# Nanobody substitutions against a DUF3108 domain-containing protein

The target was a bacterial DUF3108 domain-containing protein.

Target sequence: MVEIDEPVGVVATFYQGRIRPLKFRWGDRVIPVKSVTYQWIRQDGFKRLYFFSVTDGKTLYNLSYDGDTLTWRLEAVETERG

Starting nanobody (VHH), numbered sequentially along the chain: QVQLVESGGGLVQAGGSLRLSCAASGSSISDYNMGWYRQAPGKQRELVAAILTVGFTMYADSVKGRFTISRDNAKNTVYLQMNSLKPGDTAVYYCNLQRITDDDFPQYWGQGTQVTVSS

Predicted structure:
């Protein structure tokens, strides 16, 4: 994966104890989340980051959500190998 | 109901290798995205490696190039090959399975296997 480490805007739902990203804006592009493929949490002291590996059907993206600041970041993107 | 049993942990000298296994029962692992986590005493549990149903793999920076996650669907087992082990890799290692759908988020954990790397 290629590290990106940029803030992004994300449309997400918070429903029945789940956070579900639905789409995100990266620059001028709006990228739909076809599915969430993996989730994990990283706790750093009092800060909790929620990580989501998501796909638009062809590319994988790692997103993070900071529950203290209510902000999202695009952490990494899987580049095509061919 | 899915049950996970890790094995293959133990005591090893720095620079050595171990292979962890996570045997699943109650469901086929082909339906799940899978990860290995570790937790050292007094530290937070951290993701070490993950393998997704589409074959994509992820690794923590601290283990890239040294650890390899793999799966064998016929044996219903996930592996973590750990090479060039360092004392900082000492932890209890846990296997995790996830399936994320619109309606449900089943997630299962194993009991853990201890890995101890001596200098």

All structures and outcomes reported here come from computed predictions of the interface, and no affinity was measured.

## G35N and L52F

The first mutant combined G35N in CDR1 with L52F in CDR2 and scored below its parent, the starting nanobody, which was kept. Binder G35 had grazed target Y38, while L52 had rested against target Y38 and L60. The mutant could not be placed reliably. Both substitutions added bulk near the same tyrosine, but their effects could not be separated.

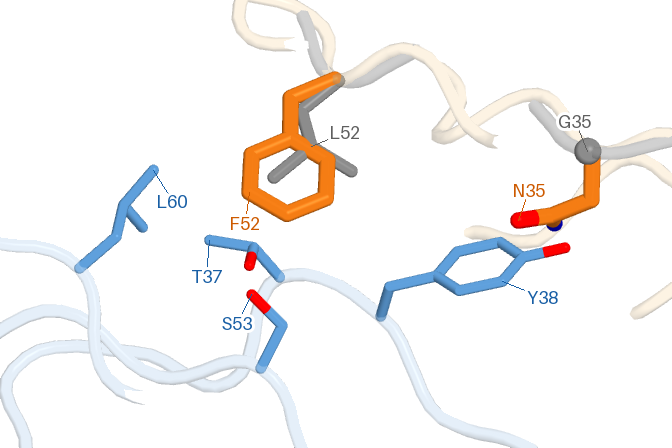
G35N and L52F are overlaid on the parent's pose near target T37, Y38, S53 and L60, with old side chains gray, new ones orange and target residues blue. Only one of the repeated predictions is pictured each time, with dashes for its possible hydrogen bonds; the discussion ignores those that don't recur across predictions.

## G35A

G35A alone came out behind in the prediction and was dropped. It added only a methyl group at the edge of target Y38, yet the binding mode became uncertain. This parent may have had little room there.

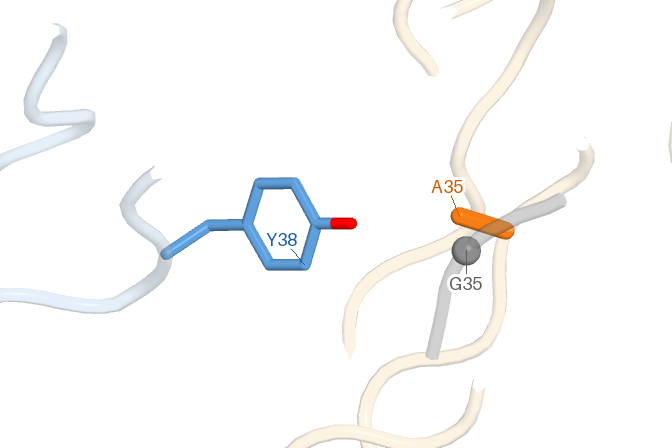
G35A is shown beside target Y38.

## N33T and F105L

Pairing N33T in CDR1 with F105L in CDR3 gave a predicted loss, and neither was kept. Binder N33 had hydrogen-bonded to the backbone of target T37 and lain against T37 and Y38, while F105 had contacted target Q39. Threonine is shorter and branched, and leucine lacks the flat ring. With no dependable model of the complex, either could have been responsible.

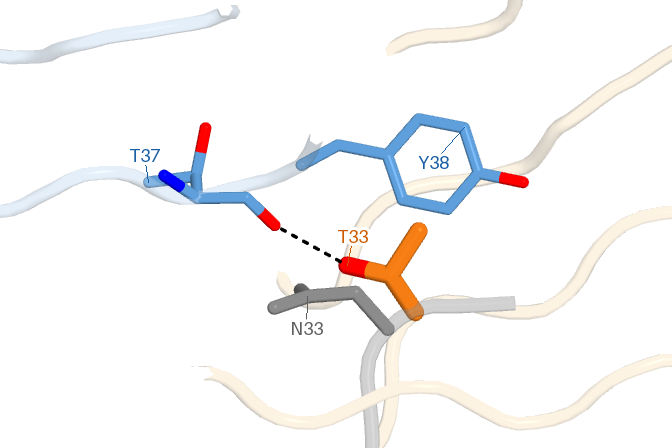
N33T is shown with target T37 and Y38.

## N33D

N33D was expected to hurt binding, so the parent stood. No clear binding mode emerged. Aspartate keeps the shape of asparagine but is charged and normally cannot donate a hydrogen bond, which may have made it a poor partner for the backbone of target T37.

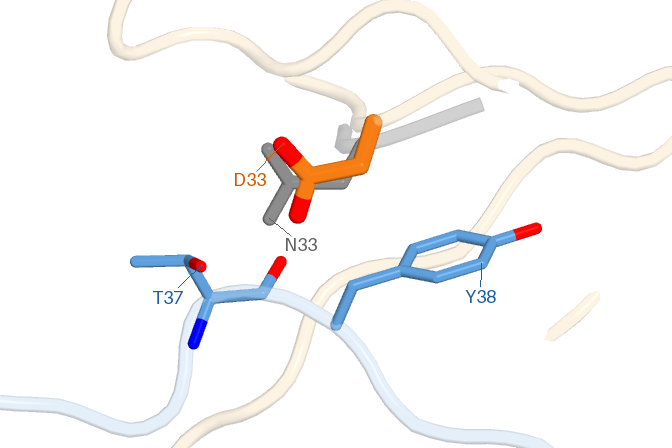
N33D is shown with target T37 and Y38.

## V54A and P106L

With V54A in CDR2 and P106L in CDR3, predicted affinity increased, and this mutant became the parent. Neither position touched the target consistently before or after, and binder F105 lost its contact with target Q39. The contacts therefore did not explain the gain, though a change in loop shape or flexibility was possible.

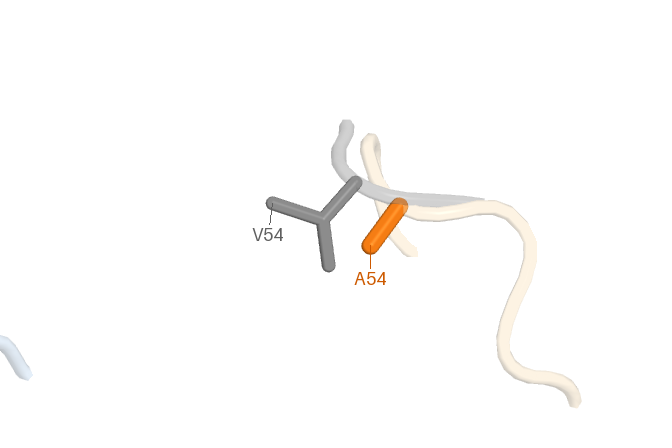
V54A is shown with no target residue close enough to draw.

## Q98L and D104E

The CDR3 pair Q98L and D104E scored far below the parent and was discarded. Binder Q98 had lain against target Y38 and hydrogen-bonded to the backbone of target Q39, whereas D104 had only brushed target R18. The mutant had no reliable placement. Leucine's side chain cannot form that bond, making Q98L the likelier cause, although it was not isolated.

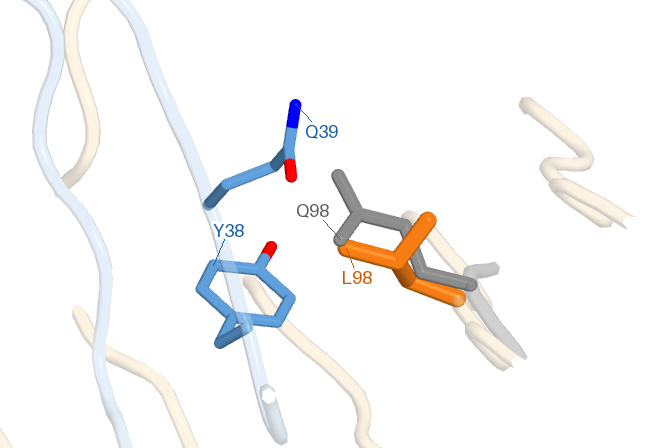
Q98L is shown with target Y38 and Q39.

## D103K

D103K in CDR3 produced a predicted gain and was carried forward. Aspartate and lysine both made only marginal contact with target R18, and binder D102 lost a backbone hydrogen bond to target R20. Adding positive charge near an arginine offered no obvious benefit at the interface. One possibility was reduced repulsion within the binder's acidic run of D102, D103 and D104.

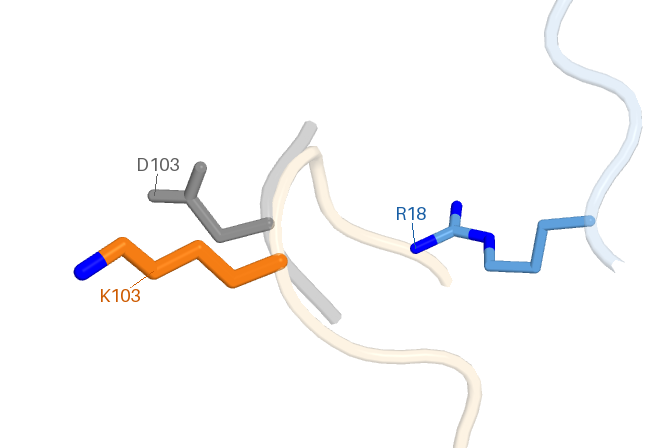
D103K is shown near target R18.

## D104G

Predicted affinity decreased with D104G, which was not retained. Position 104 stayed at the fringe of target R18, but binder D102 lost its backbone hydrogen bond to that arginine. Glycine may have loosened the loop that presented D102.

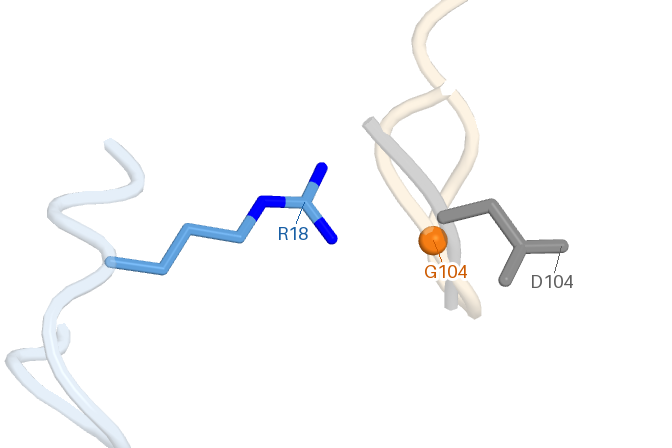
D104G is shown near target R18.

## D104H

D104H scored about level with the parent, and aspartate stayed. Histidine skimmed target R18 much as aspartate had. Negative charge thus appeared dispensable here, consistent with glycine having hurt through flexibility.

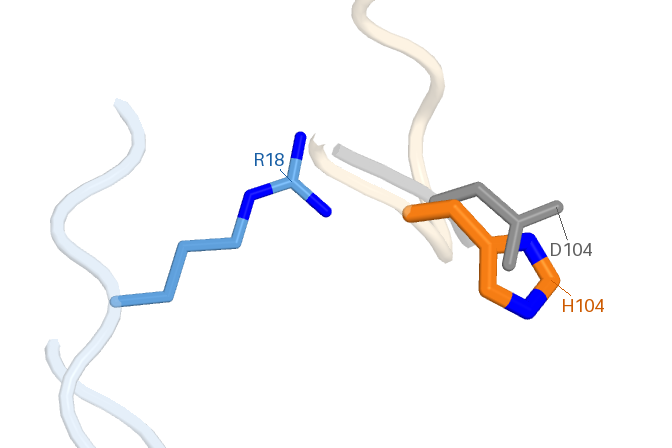
D104H is shown near target R18.

## N33S and M34A

The CDR1 mutant carrying N33S and M34A came out ahead in the prediction and replaced the parent. Serine preserved the hydrogen bond to the backbone of target T37 and the contact with Y38, but no longer nestled against T37. Position 34 remained peripheral to target Y38, and binder M58 lost contact with target S53.

A small, neutral, unbranched side chain may have suited position 33, in keeping with the earlier aspartate and threonine results. However, no new contact explained the gain, and neither substitution could be credited alone.

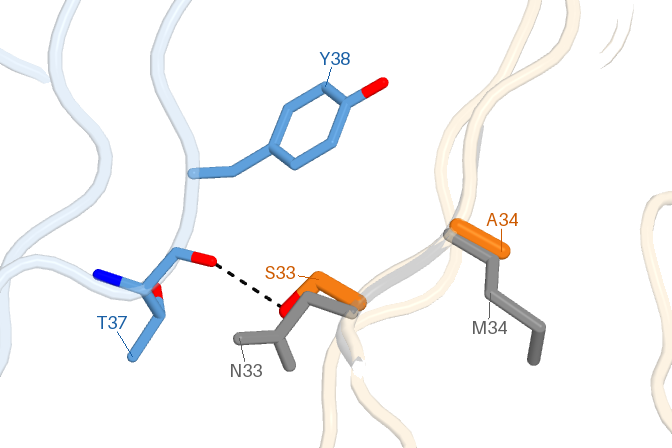
N33S and M34A are shown with target T37 and Y38.

## D104H with S33 and A34 present

Repeated in the new parent, D104H again left predicted affinity essentially unchanged and was not adopted. Both side chains had only glancing contact with target R18, as in the earlier background.

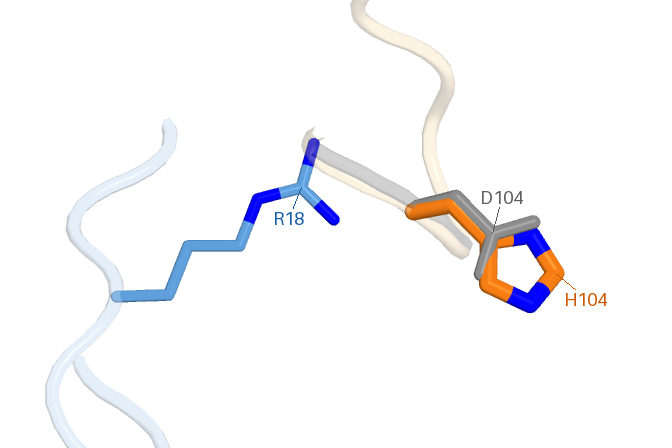
D104H is shown near target R18.

## N96F and D104Y

Introducing N96F and D104Y into CDR3 caused a large predicted loss, and the parent was kept. Binder N96 had hydrogen-bonded to target Y38, while D104 had scarcely reached target R18. The complex could no longer be modelled with confidence. Phenylalanine removed a polar partner of the tyrosine and probably crowded it, though a contribution from D104Y could not be excluded.

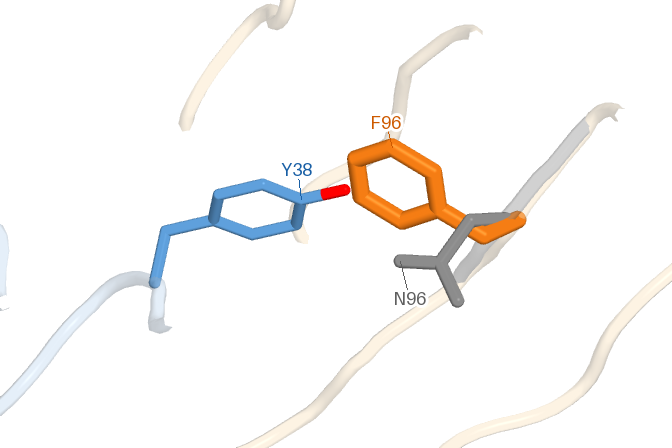
N96F is overlaid on the parent's pose beside target Y38.

## I100V

I100V in CDR3 came out behind in the prediction, so isoleucine remained. It had spanned target V36, Y38 and Q39, whereas valine reached only V36. Being one carbon shorter, valine apparently left part of this strand surface uncovered.

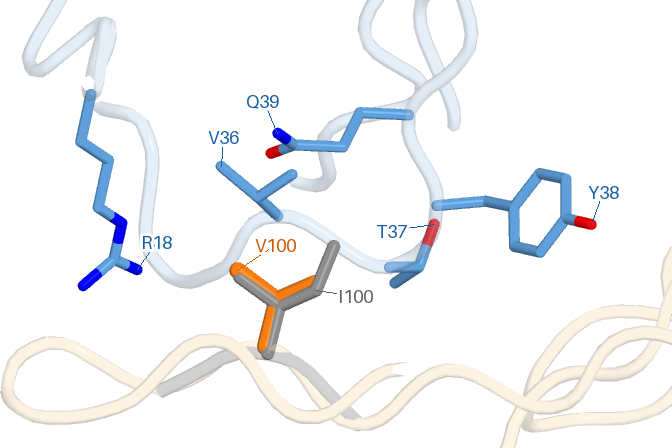
I100V is shown with target R18, V36, T37, Y38 and Q39.

## M58I and K103D

M58I in CDR2, together with the reversion K103D, scored below the parent and was set aside. Isoleucine contacted target W40 as methionine had, and position 103 remained at the margin of target R18. These contacts did not account for the loss. Undoing the favorable D103K could have, leaving the effect of M58I unresolved.

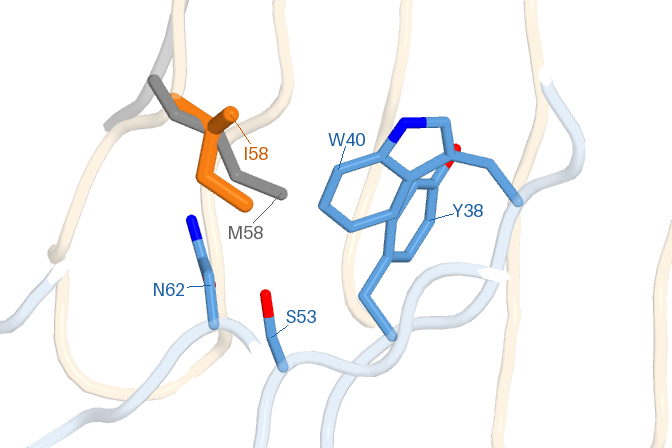
M58I is shown with target Y38, W40, S53 and N62.

## L52F and D102E

L52F with D102E in CDR3 made no appreciable difference to predicted affinity, and neither was carried forward. Phenylalanine kept leucine's contacts with target Y38 and L60 and extended to T37 and S53. Glutamate retained the backbone hydrogen bond to target R18 and still lay against R20, but the salt bridge to R20 was gone. The two effects may have cancelled, or both may have been small.

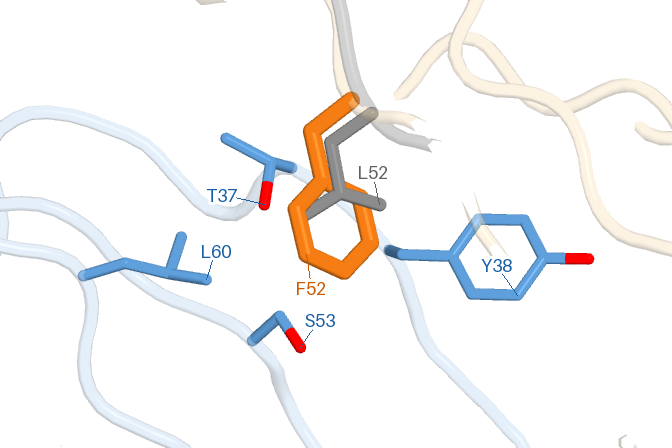
L52F is shown with target T37, Y38, S53 and L60.

## L52W

L52W alone resulted in a predicted loss, and leucine was retained. Tryptophan touched target T37, Y38, S53 and L60 and added a hydrogen bond to T37. The broader contact did not translate into a gain, perhaps because the large indole fitted only with strain.

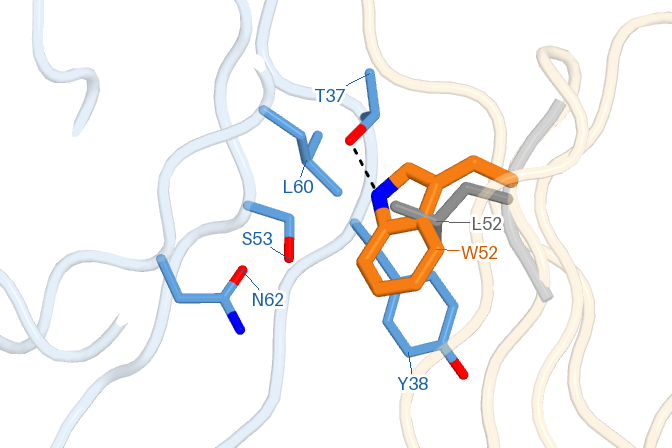
L52W is shown with target T37, Y38, S53, L60 and N62.

## G35A with S33 and A34 present

In this parent, G35A was expected to help binding, and it was adopted. Glycine's backbone hydrogen bond to target Y38 gave way to nonpolar contact from alanine. Binder L52 gained contact with target T37, and binder G55 formed a backbone-to-backbone hydrogen bond with target G82. Meanwhile, binder Y37 lost contact with target W40, as did binder L47 and A50 with target Y38, suggesting a shift in the interface.

The same substitution had hurt the starting nanobody in the prediction. The smaller S33 and A34 may have made room for the methyl group, although the two parents also differed at positions 54, 103 and 106.

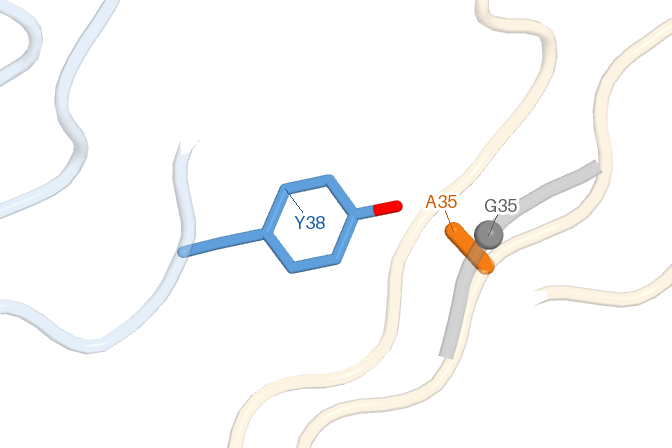
G35A is shown beside target Y38.

## Q98I

Q98I fell far behind in the prediction and was rejected. Glutamine had lain along target Y38 and Q39 and hydrogen-bonded to the Q39 backbone, and without it no credible binding mode was found. Together with the Q98L mutant, this suggested that a hydrophobic side chain could not replace the amide.

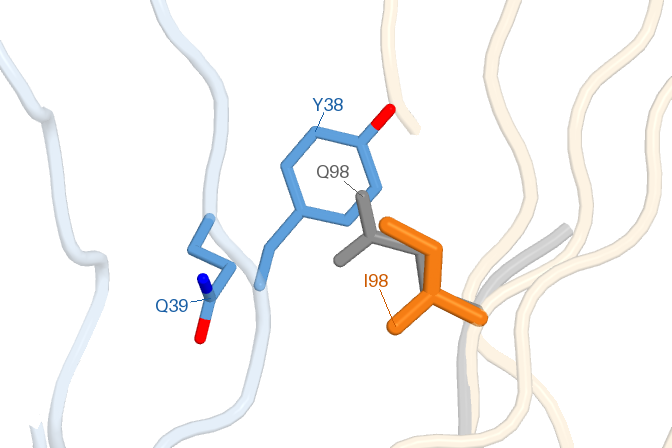
Q98I is shown with target Y38 and Q39.

## Final design and target preferences

The best design carried N33S, M34A, G35A, V54A, D103K and P106L. It scored far above the starting nanobody, with a confidently predicted interface.

Final sequence: QVQLVESGGGLVQAGGSLRLSCAASGSSISDYSAAWYRQAPGKQRELVAAILTAGFTMYADSVKGRFTISRDNAKNTVYLQMNSLKPGDTAVYYCNLQRITDKDFLQYWGQGTQVTVSS

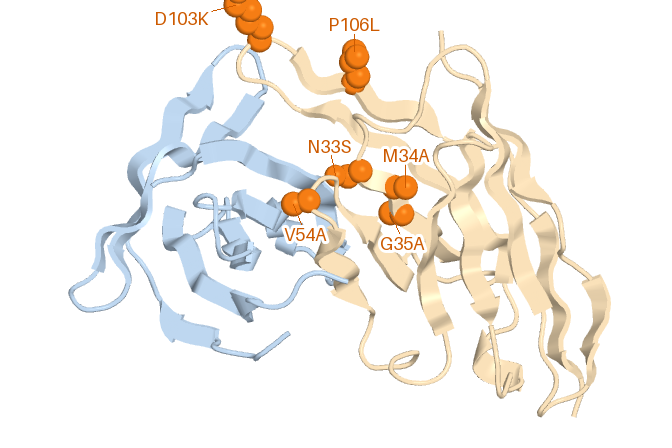
The final complex is shown with the target pale blue, the binder pale orange and the side chains that differ from the start as orange spheres.

The predictions favored an interface centered on target Y38 and its strand, with polar partners in place. Binder Y37 and N96 hydrogen-bonded to the tyrosine, while binder S33 and Q98 bonded to the backbone of target T37 and Q39. Small residues at binder positions 33 to 35 were preferred, with A35 helping only in the later background.

Hydrophobic contacts surrounded these bonds. Binder I100 covered target V36, Y38 and Q39, and binder L52 met target T37, Y38 and L60. Binder L47 and M58 lay against target W40, and F56 against target L60 and E78 to R81, though L47 and F56 were never varied. In CDR3, D102 formed a salt bridge with target R20, and the T101 and D102 backbones bonded to target R18. Lysine was favored over aspartate at binder position 103.

The predictions argued against hydrophobic residues at binder position 98, aspartate at 33, tryptophan at 52, valine at 100 and glycine at 104, and probably against phenylalanine at 96. Overall, they favored preserved hydrogen bonds and a close fit around target Y38 over added bulk.